Student: The target is a carboxypeptidase regulatory-like domain-containing protein from Planctomycetaceae, possibly just one domain of it: MKLPHCFSTSILAGCLLLLSGCGGVSDAPTLVVVKGKVTLDGQPLETGNVLFVPIDGKGRADAGPVVKGEYELKCTAGEKRVEITSQVEADKPAADGLPDYKSRIPAKYNRATTLTATVKSSAENTIDFAVTSK

The starting design is an 83-residue minibinder: QPPRLADVKEPEIKSVQLIKESENEYDLYVFLKDGGAYFYELINPSGEKPSSSIVAELKVLDDNTVELKDKNGKKYTFKLKKR

Backbone model:
């Protein structure tokens, strides 16, 4: 008399291997160009950085500098959270006498960003951002 | 998700940006030569307070500790912020 019931239904061992196989996709990501303009309070952002961070948290962020209100970067296609950072030298030095820097961009556009973008795999990606200092 | 600090390869770094978040808390952006980026939340527990200046050099000391060197050669030690 075999053990009760159908515990060949302990098929779960096989399922573990199948789940591991889900990650068998290529590690060579296809990168597409994204470019656009960034304004702060209606004016071109002179210097800064734009980061495209995968919404699903998988993979690395990709970034590009903002120069005279324009940016360009390469990233994978998909949905992104977008971070924008910019610093300028503060008028008052730090306590140790070295230059101090202040962020021009509020946290709602970087570490607490609500900005998103959809990057298309087979089209031109021109994506502009208009941020405010307040 | 950024890699563990011990896996960061210093020669692949293009530049870093350090942004002061509060008295002892900092955001570190690491920009790579190939266009990638990493983000880390750091604390400076030992009392010396750097400016939020653009860092000249970054050196990984261990999996939760980095040393940042400013353009005047002054060094600051930061640790990963615990959640």
């Amino acid at each position: 008399m075999k053990l009760p019931h159908c515990f060949s239904t302990s098929i779960l061992a096989g399922c573990l291997l199948l789940l591991s196989g889900c990650g068998g996709v290529s590690d060579a990501p296809t990168l597409v160009v994204v470019k656009g303009k960034v304004t702060l309070d209606g004016q071109p952002l002179e210097t800064g950085n734009v980061l495209f961070v995968p919404i699903d948290g998988k993979g690395r962020a990709d970034a590009g500098p903002v120069v005279k209100g324009e940016y360009e970067l390469k990233c994978t296609a998909g949905e992104k959270r977008v971070e924008i950072t910019s610093q300028v030298e503060a008028d008052k030095p730090a306590a140790d006498g070295l230059p101090d820097y202040k962020s021009r961009i509020p946290a709602k556009y970087n570490r607490a960003t609500t900005l998103t973008a959809t990057v298309k795999s087979s089209a031109e990606n021109t994506i502009d951002f208009a941020v405010t200092s307040k | 998700q950024p890699p563990r600090l011990a896996d960061v390869k210093e020669p692949e770094i293009k530049s870093v940006q350090l942004i002061k978040e509060s008295e002892n808390e900092y955001d570190l952006y690491v920009f790579l030569k190939d266009g990638g980026a990493y983000f880390y939340e750091l604390i400076n527990p030992s009392g010396e307070k750097p400016s939020s200046s653009i860092v000249a050099e970054l050196k990984v000391l261990d999996d939760n500790t980095v040393e940042l060197k400013d353009k005047n050669g002054k060094k600051y030690t930061f640790k990963l912020k615990k959640r």

Where do they meet?

Tutor: On target strands bearing L51, A61, A63, E83, T85, Q87 and Y101, and loops bearing R60, L98 and R111. The structures are models, so every effect on binding is a prediction, not a measurement.

Student: The first step is S53G, in a binder loop where serine rests against the target's Y101. What happens?

Tutor: It is predicted to be harmless, with no gain, so the starting design remains the running best. Glycine only grazes Q87 and Y101, suggesting that the serine side chain contributes little.

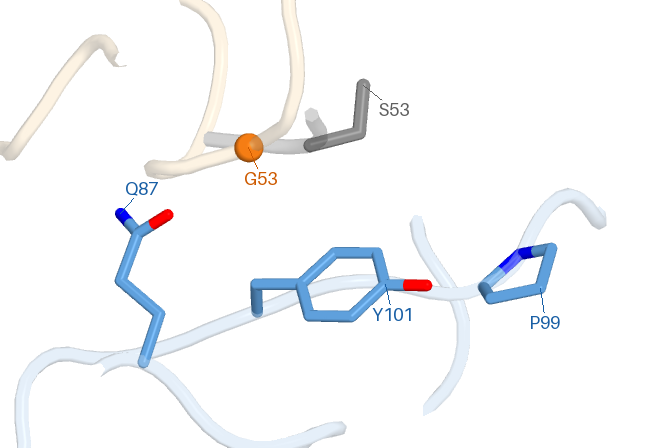
S53G near target Q87, P99 and Y101, with the old side chain gray, the new one orange and target residues blue. Throughout, dashed lines are the polar contacts of just the one model drawn; the description keeps to bonds found in a majority of the models.

Student: Next come Q17D and E41Q. Binder Q17, on strand 1, hydrogen-bonds to target T85 and leans on Q87; E41, on strand 3, has no lasting contact.

Tutor: The modelled interface improves, and both substitutions enter the running best. D17 skims target N49, T85 and Q87, Q41 skims R111, and binder I54 now packs against Y101. That packing may help, but neither substitution can be credited separately.

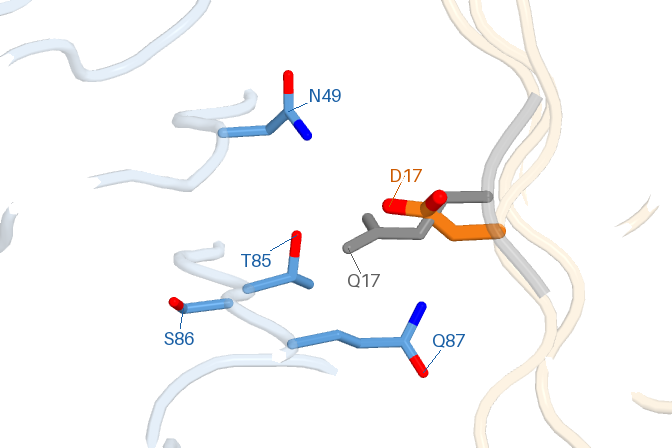
Q17D beside target N49, T85, S86 and Q87.

Student: What about Y29N? This strand 2 tyrosine lies against target L51 and T85 and hydrogen-bonds to E83.

Tutor: It is predicted to be severely damaging and is dropped. Asparagine hardly reaches T85, the binder shifts, and its E21 loses a salt bridge to R111. A short amide probably cannot replace a ring that covers nonpolar surface while holding a hydroxyl out to E83.

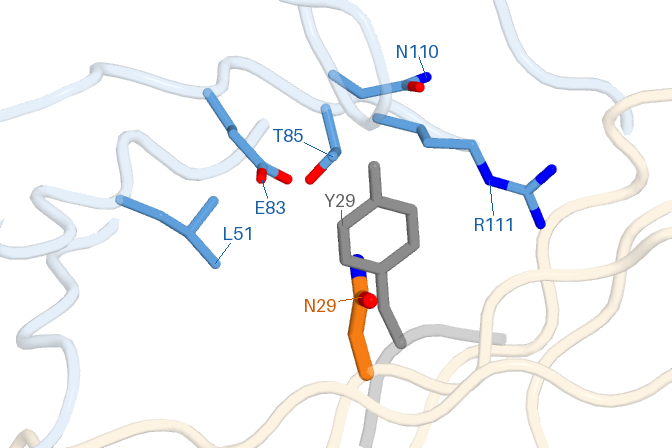
Y29N with target L51, E83, T85, N110 and R111.

Student: And I19L with A37E? Binder I19, on strand 1, packs against T85 and Q87. A37, on strand 3, touches target A61 and pairs with it backbone to backbone.

Tutor: The modelled interface deteriorates drastically, so neither stays. No reliable binding arrangement emerges, leaving no contacts to read. Glutamate could be hard to accommodate beside nonpolar A61, though leucine's different branching may also matter.

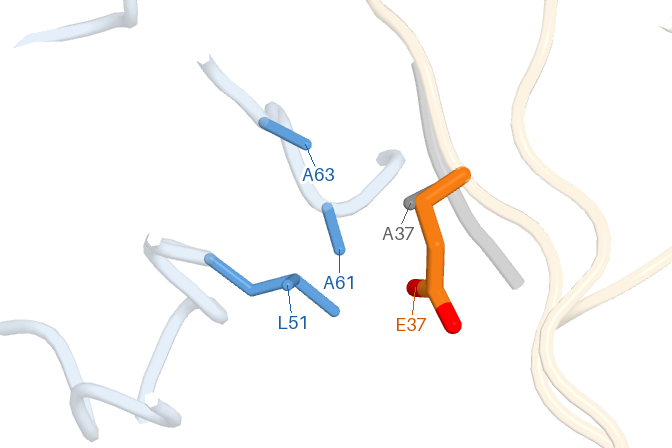
A37E with target L51, A61 and A63.

Student: Suppose Y29K replaces the ring on L51, T85 and E83, while I54G removes the loop side chain against Y101.

Tutor: That pair is predicted to be very harmful and is discarded. Lysine forms a salt bridge with E83, hydrogen-bonds to N110 and touches T85, but leaves L51. Glycine scarcely meets Y101. The new polar bonds apparently cannot make up for the lost packing.

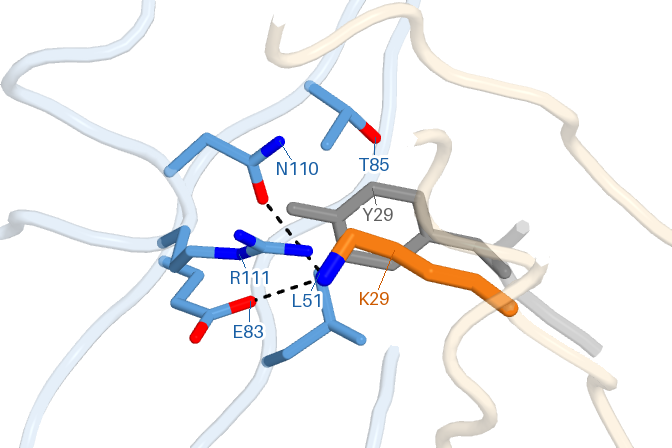
Y29K among target L51, E83, T85, N110 and R111.

Student: How do E21I and N72Q fare? E21, on strand 1, lies along target R111 in a salt bridge, and loop residue N72 touches L98.

Tutor: They are predicted to be tolerated, leaving the running best as it is. Isoleucine still packs against R111, while glutamine only brushes L98. The salt bridge seems dispensable, perhaps because arginine also offers a hydrocarbon stem to lean on.

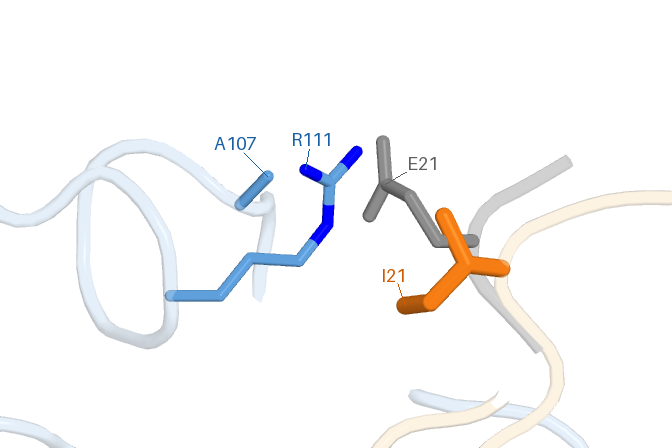
E21I near target A107 and R111.

Student: Y29K again replaces the tyrosine on L51, T85 and E83, now with L58I, at a strand 4 position without steady target contact.

Tutor: The modelled interface deteriorates, and both are set aside. Lysine again reaches E83, T85 and N110, I58 stays out of contact, and the binder shifts. Every replacement of Y29 gives up L51, which suggests that covering it matters.

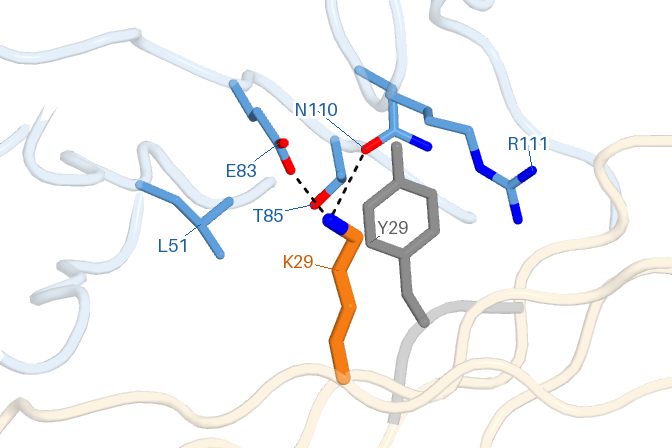
Y29K with target L51, E83, T85, N110 and R111.

Student: Then A37D and Q41W? A37 has its backbone pairing and packing with A61, and Q41 just skims R111.

Tutor: Together they are predicted to be highly damaging, so neither is kept. Tryptophan settles against R111, but aspartate loses A61, the binder moves, and its E21 and D27 give up contacts with R111. An acid at 37 plausibly disrupts the strand pairing, although tryptophan could share the blame.

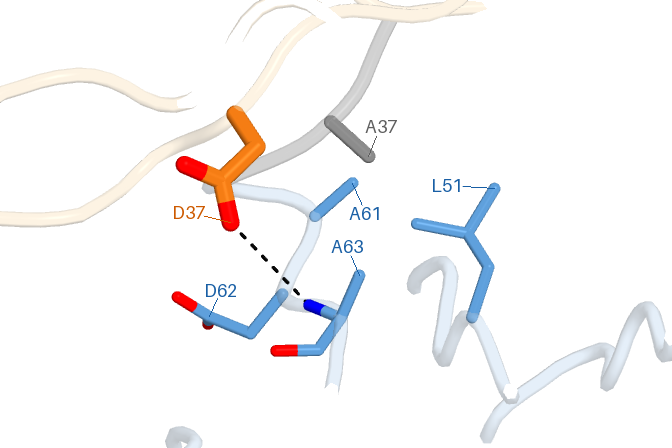
A37D near target L51, A61, D62 and A63.

Student: What does E21H do to the glutamate's packing and salt bridge with R111?

Tutor: The substitution is predicted to be harmless, without displacing the running best. Histidine packs against R111 and hydrogen-bonds to it. As with isoleucine, contact seems sufficient here without a negative charge.

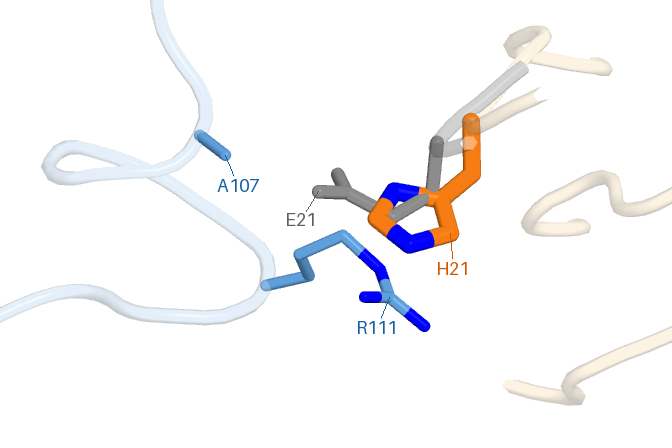
E21H beside target A107 and R111.

Student: Now I19E and N72S, where I19 rests on T85 and Q87, and N72 on L98.

Tutor: The modelled interface deteriorates sharply, and the pair is dropped. Glutamate keeps Q87 but loses T85, and serine makes no steady contact. Isoleucine probably suits threonine's methyl group better than a carboxylate does, though the loss at L98 may contribute.

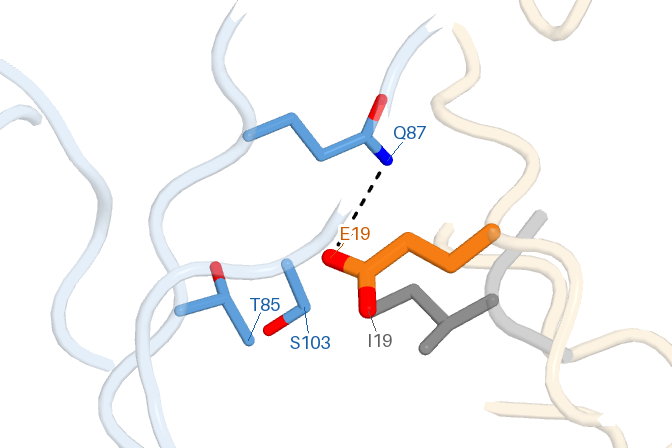
I19E with target T85, Q87 and S103.

Student: And I19S with F39W? I19 has those same partners, while F39, on strand 3, barely reaches R111.

Tutor: This is predicted to be harmful and is not carried forward. Serine loses its hold on the target, tryptophan merely grazes E83, and binder Y38 comes off R60. That fits a need for nonpolar bulk at 19, without isolating it.

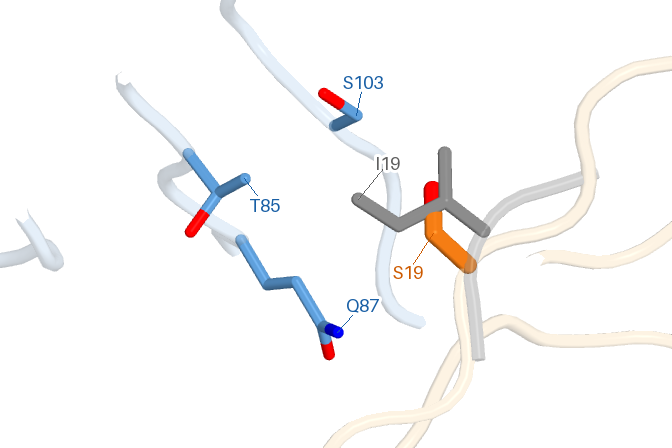
I19S near target T85, Q87 and S103.

Student: Consider Q1V and D27S. The binder's Q1 shares a backbone hydrogen bond with target G57; D27, on strand 2, packs against R111 and forms a salt bridge.

Tutor: They are predicted to be damaging, so the running best stands. Valine only skims G57 and G59, and serine hardly meets R111. The acid at 27 may matter more than the one at 21, but the change at the terminus clouds that comparison.

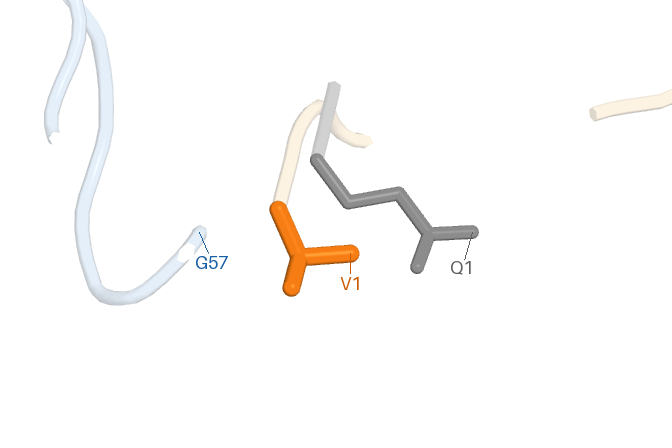
Q1V beside target G57.

Student: What of D17L and S53Y? D17 lightly touches N49, T85 and Q87, and S53 here hydrogen-bonds to Q87.

Tutor: The modelled interface deteriorates, and neither is retained. Leucine only brushes N49 and T85, tyrosine finds no steady partner, and binder I54 leaves Y101. A bulky ring may prevent this loop from lying close to the target.

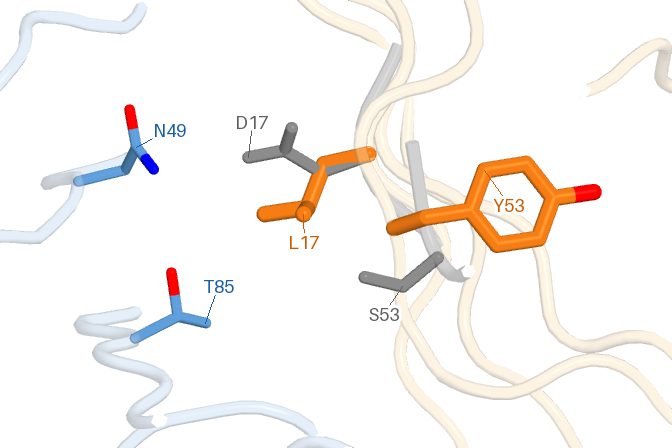
S53Y and D17L with target N49 and T85, the old binder overlaid on the new pose.

Student: Next door is S52G, at a loop serine that just grazes target P99 and D100.

Tutor: It is predicted to be advantageous and joins the running best. Glycine itself only skims Q87 and Y101, but binder S51 gains a hydrogen bond to D100, while Q1 loses its bond to G57. Glycine's backbone freedom may let the loop settle better.

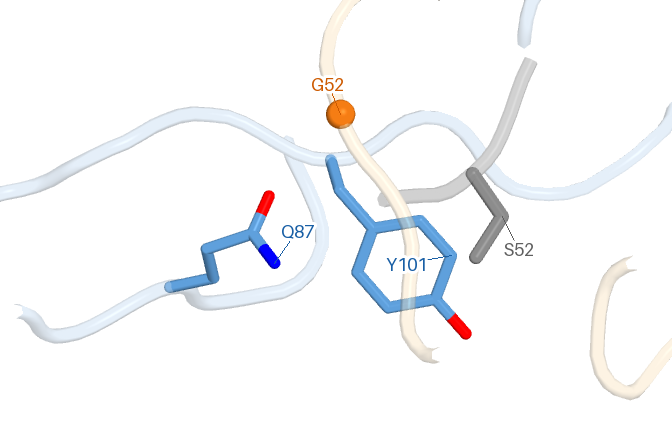
S52G near target Q87 and Y101, the old binder overlaid on the new pose.

Student: How about F31Y and Q41F? F31, on strand 2, covers target N49, L51 and A63, while Q41 brushes R111.

Tutor: The combination is predicted to be harmful and is discarded. Phenylalanine at 41 packs against R111, but Y31 keeps only N49 and A63. Uncovering L51 is again a plausible cost, though either substitution could be responsible.

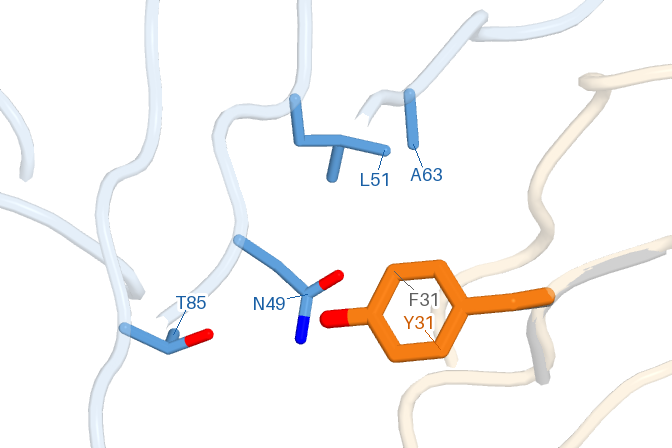
F31Y among target N49, L51, A63 and T85.

Student: Now F39S comes with S53G. F39 has no stable target contact at this point, and the backbone of S53 hydrogen-bonds to Q87.

Tutor: The pair is predicted to be helpful, and both pass into the running best. Glycine preserves the Q87 bond, and S39 grazes E83. Binder Y26 gains a backbone hydrogen bond to R111, and S51 packs against Y101. Smaller side chains may allow a closer fit. S53G alone made no difference earlier, but that was in another background, so credit remains shared.

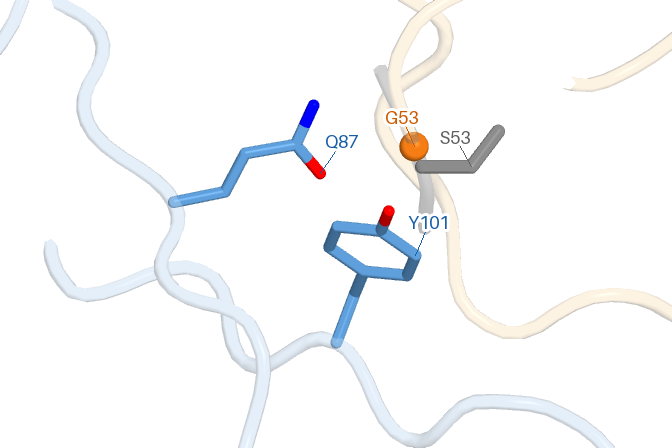
S53G with target Q87 and Y101.

Student: And S51V with N72I? S51 packs against Y101 and hydrogen-bonds to its backbone; N72 now barely meets P99.

Tutor: The modelled interface deteriorates, so both are dropped. Valine only brushes P99 and Y101, isoleucine has no steady contact, and Y26 loses its bond to R111. Valine lacks serine's hydroxyl, which may be what secures this loop.

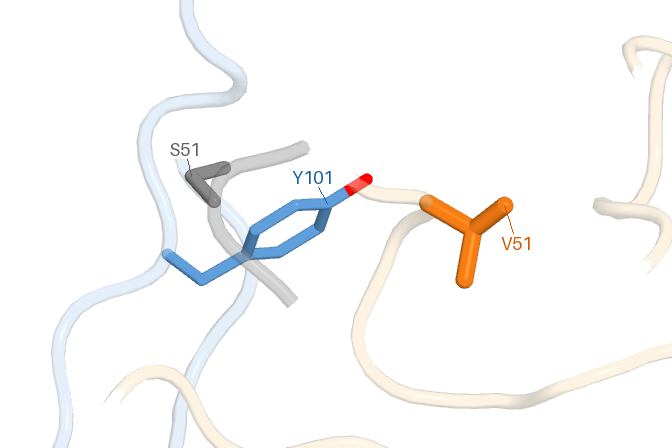
S51V beside target Y101, the old binder overlaid on the new pose.

Student: What about Y76M, on strand 6, where tyrosine only grazes target L98?

Tutor: It is predicted to be damaging and is not kept. Methionine makes no lasting contact. Binder K74 gains a salt bridge to D96, while Y26 loses its R111 bond. So light an original contact does not readily explain the outcome.

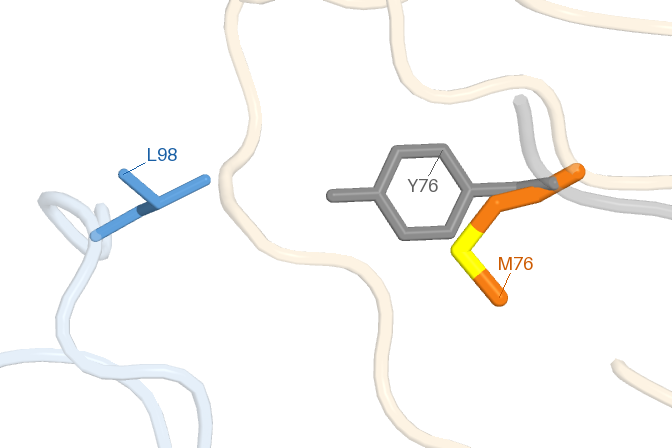
Y76M near target L98.

Student: And A37W, at the alanine whose backbone pairs with A61?

Tutor: That is predicted to be harmful, leaving the running best unchanged. Tryptophan keeps the pairing, packs against L51, A61, D62 and A63, and hydrogen-bonds to the backbones of F52 and D62, yet binder Y26 loses its R111 bond. More contact need not mean a better fit. Considering the acidic variants too, this position seems to prefer something small and uncharged.

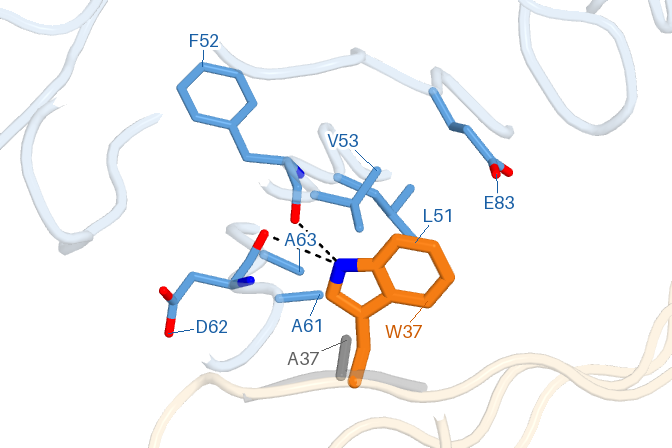
A37W among target L51, F52, V53, A61, D62, A63 and E83.

Student: Which design comes out best overall?

Tutor: The one carrying Q17D, F39S, E41Q, S52G and S53G. Its modelled interface is confident and greatly improved over the start: QPPRLADVKEPEIKSVDLIKESENEYDLYVFLKDGGAYSYQLINPSGEKPSGGIVAELKVLDDNTVELKDKNGKKYTFKLKKR

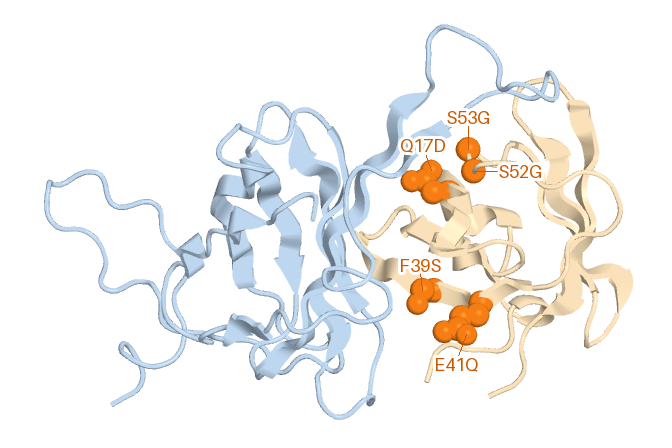
The final complex, target pale blue and binder pale orange, with side chains that differ from the start as orange spheres.

Student: So what does this target want from a binder?

Tutor: The predictions favor aromatic cover for target L51, with binder Y29 also reaching E83 and F31 also reaching N49 and A63. They favor nonpolar I19 against T85, and small G35 and A37 where the backbone pairs with A63 and A61. Around R111 they favor keeping acidic D27 and the Y26 backbone bond, while position 21 accepts several chemistries. Beside Q87 and Y101, they favor serine at 51 followed by glycines.

They disfavor replacing Y29 with asparagine or lysine, enlarging A37, and swapping Y76 for methionine. Less certainly, because those substitutions come in pairs, they argue against acids at 37, polar residues at 19, and bulky rings at 41 or 53.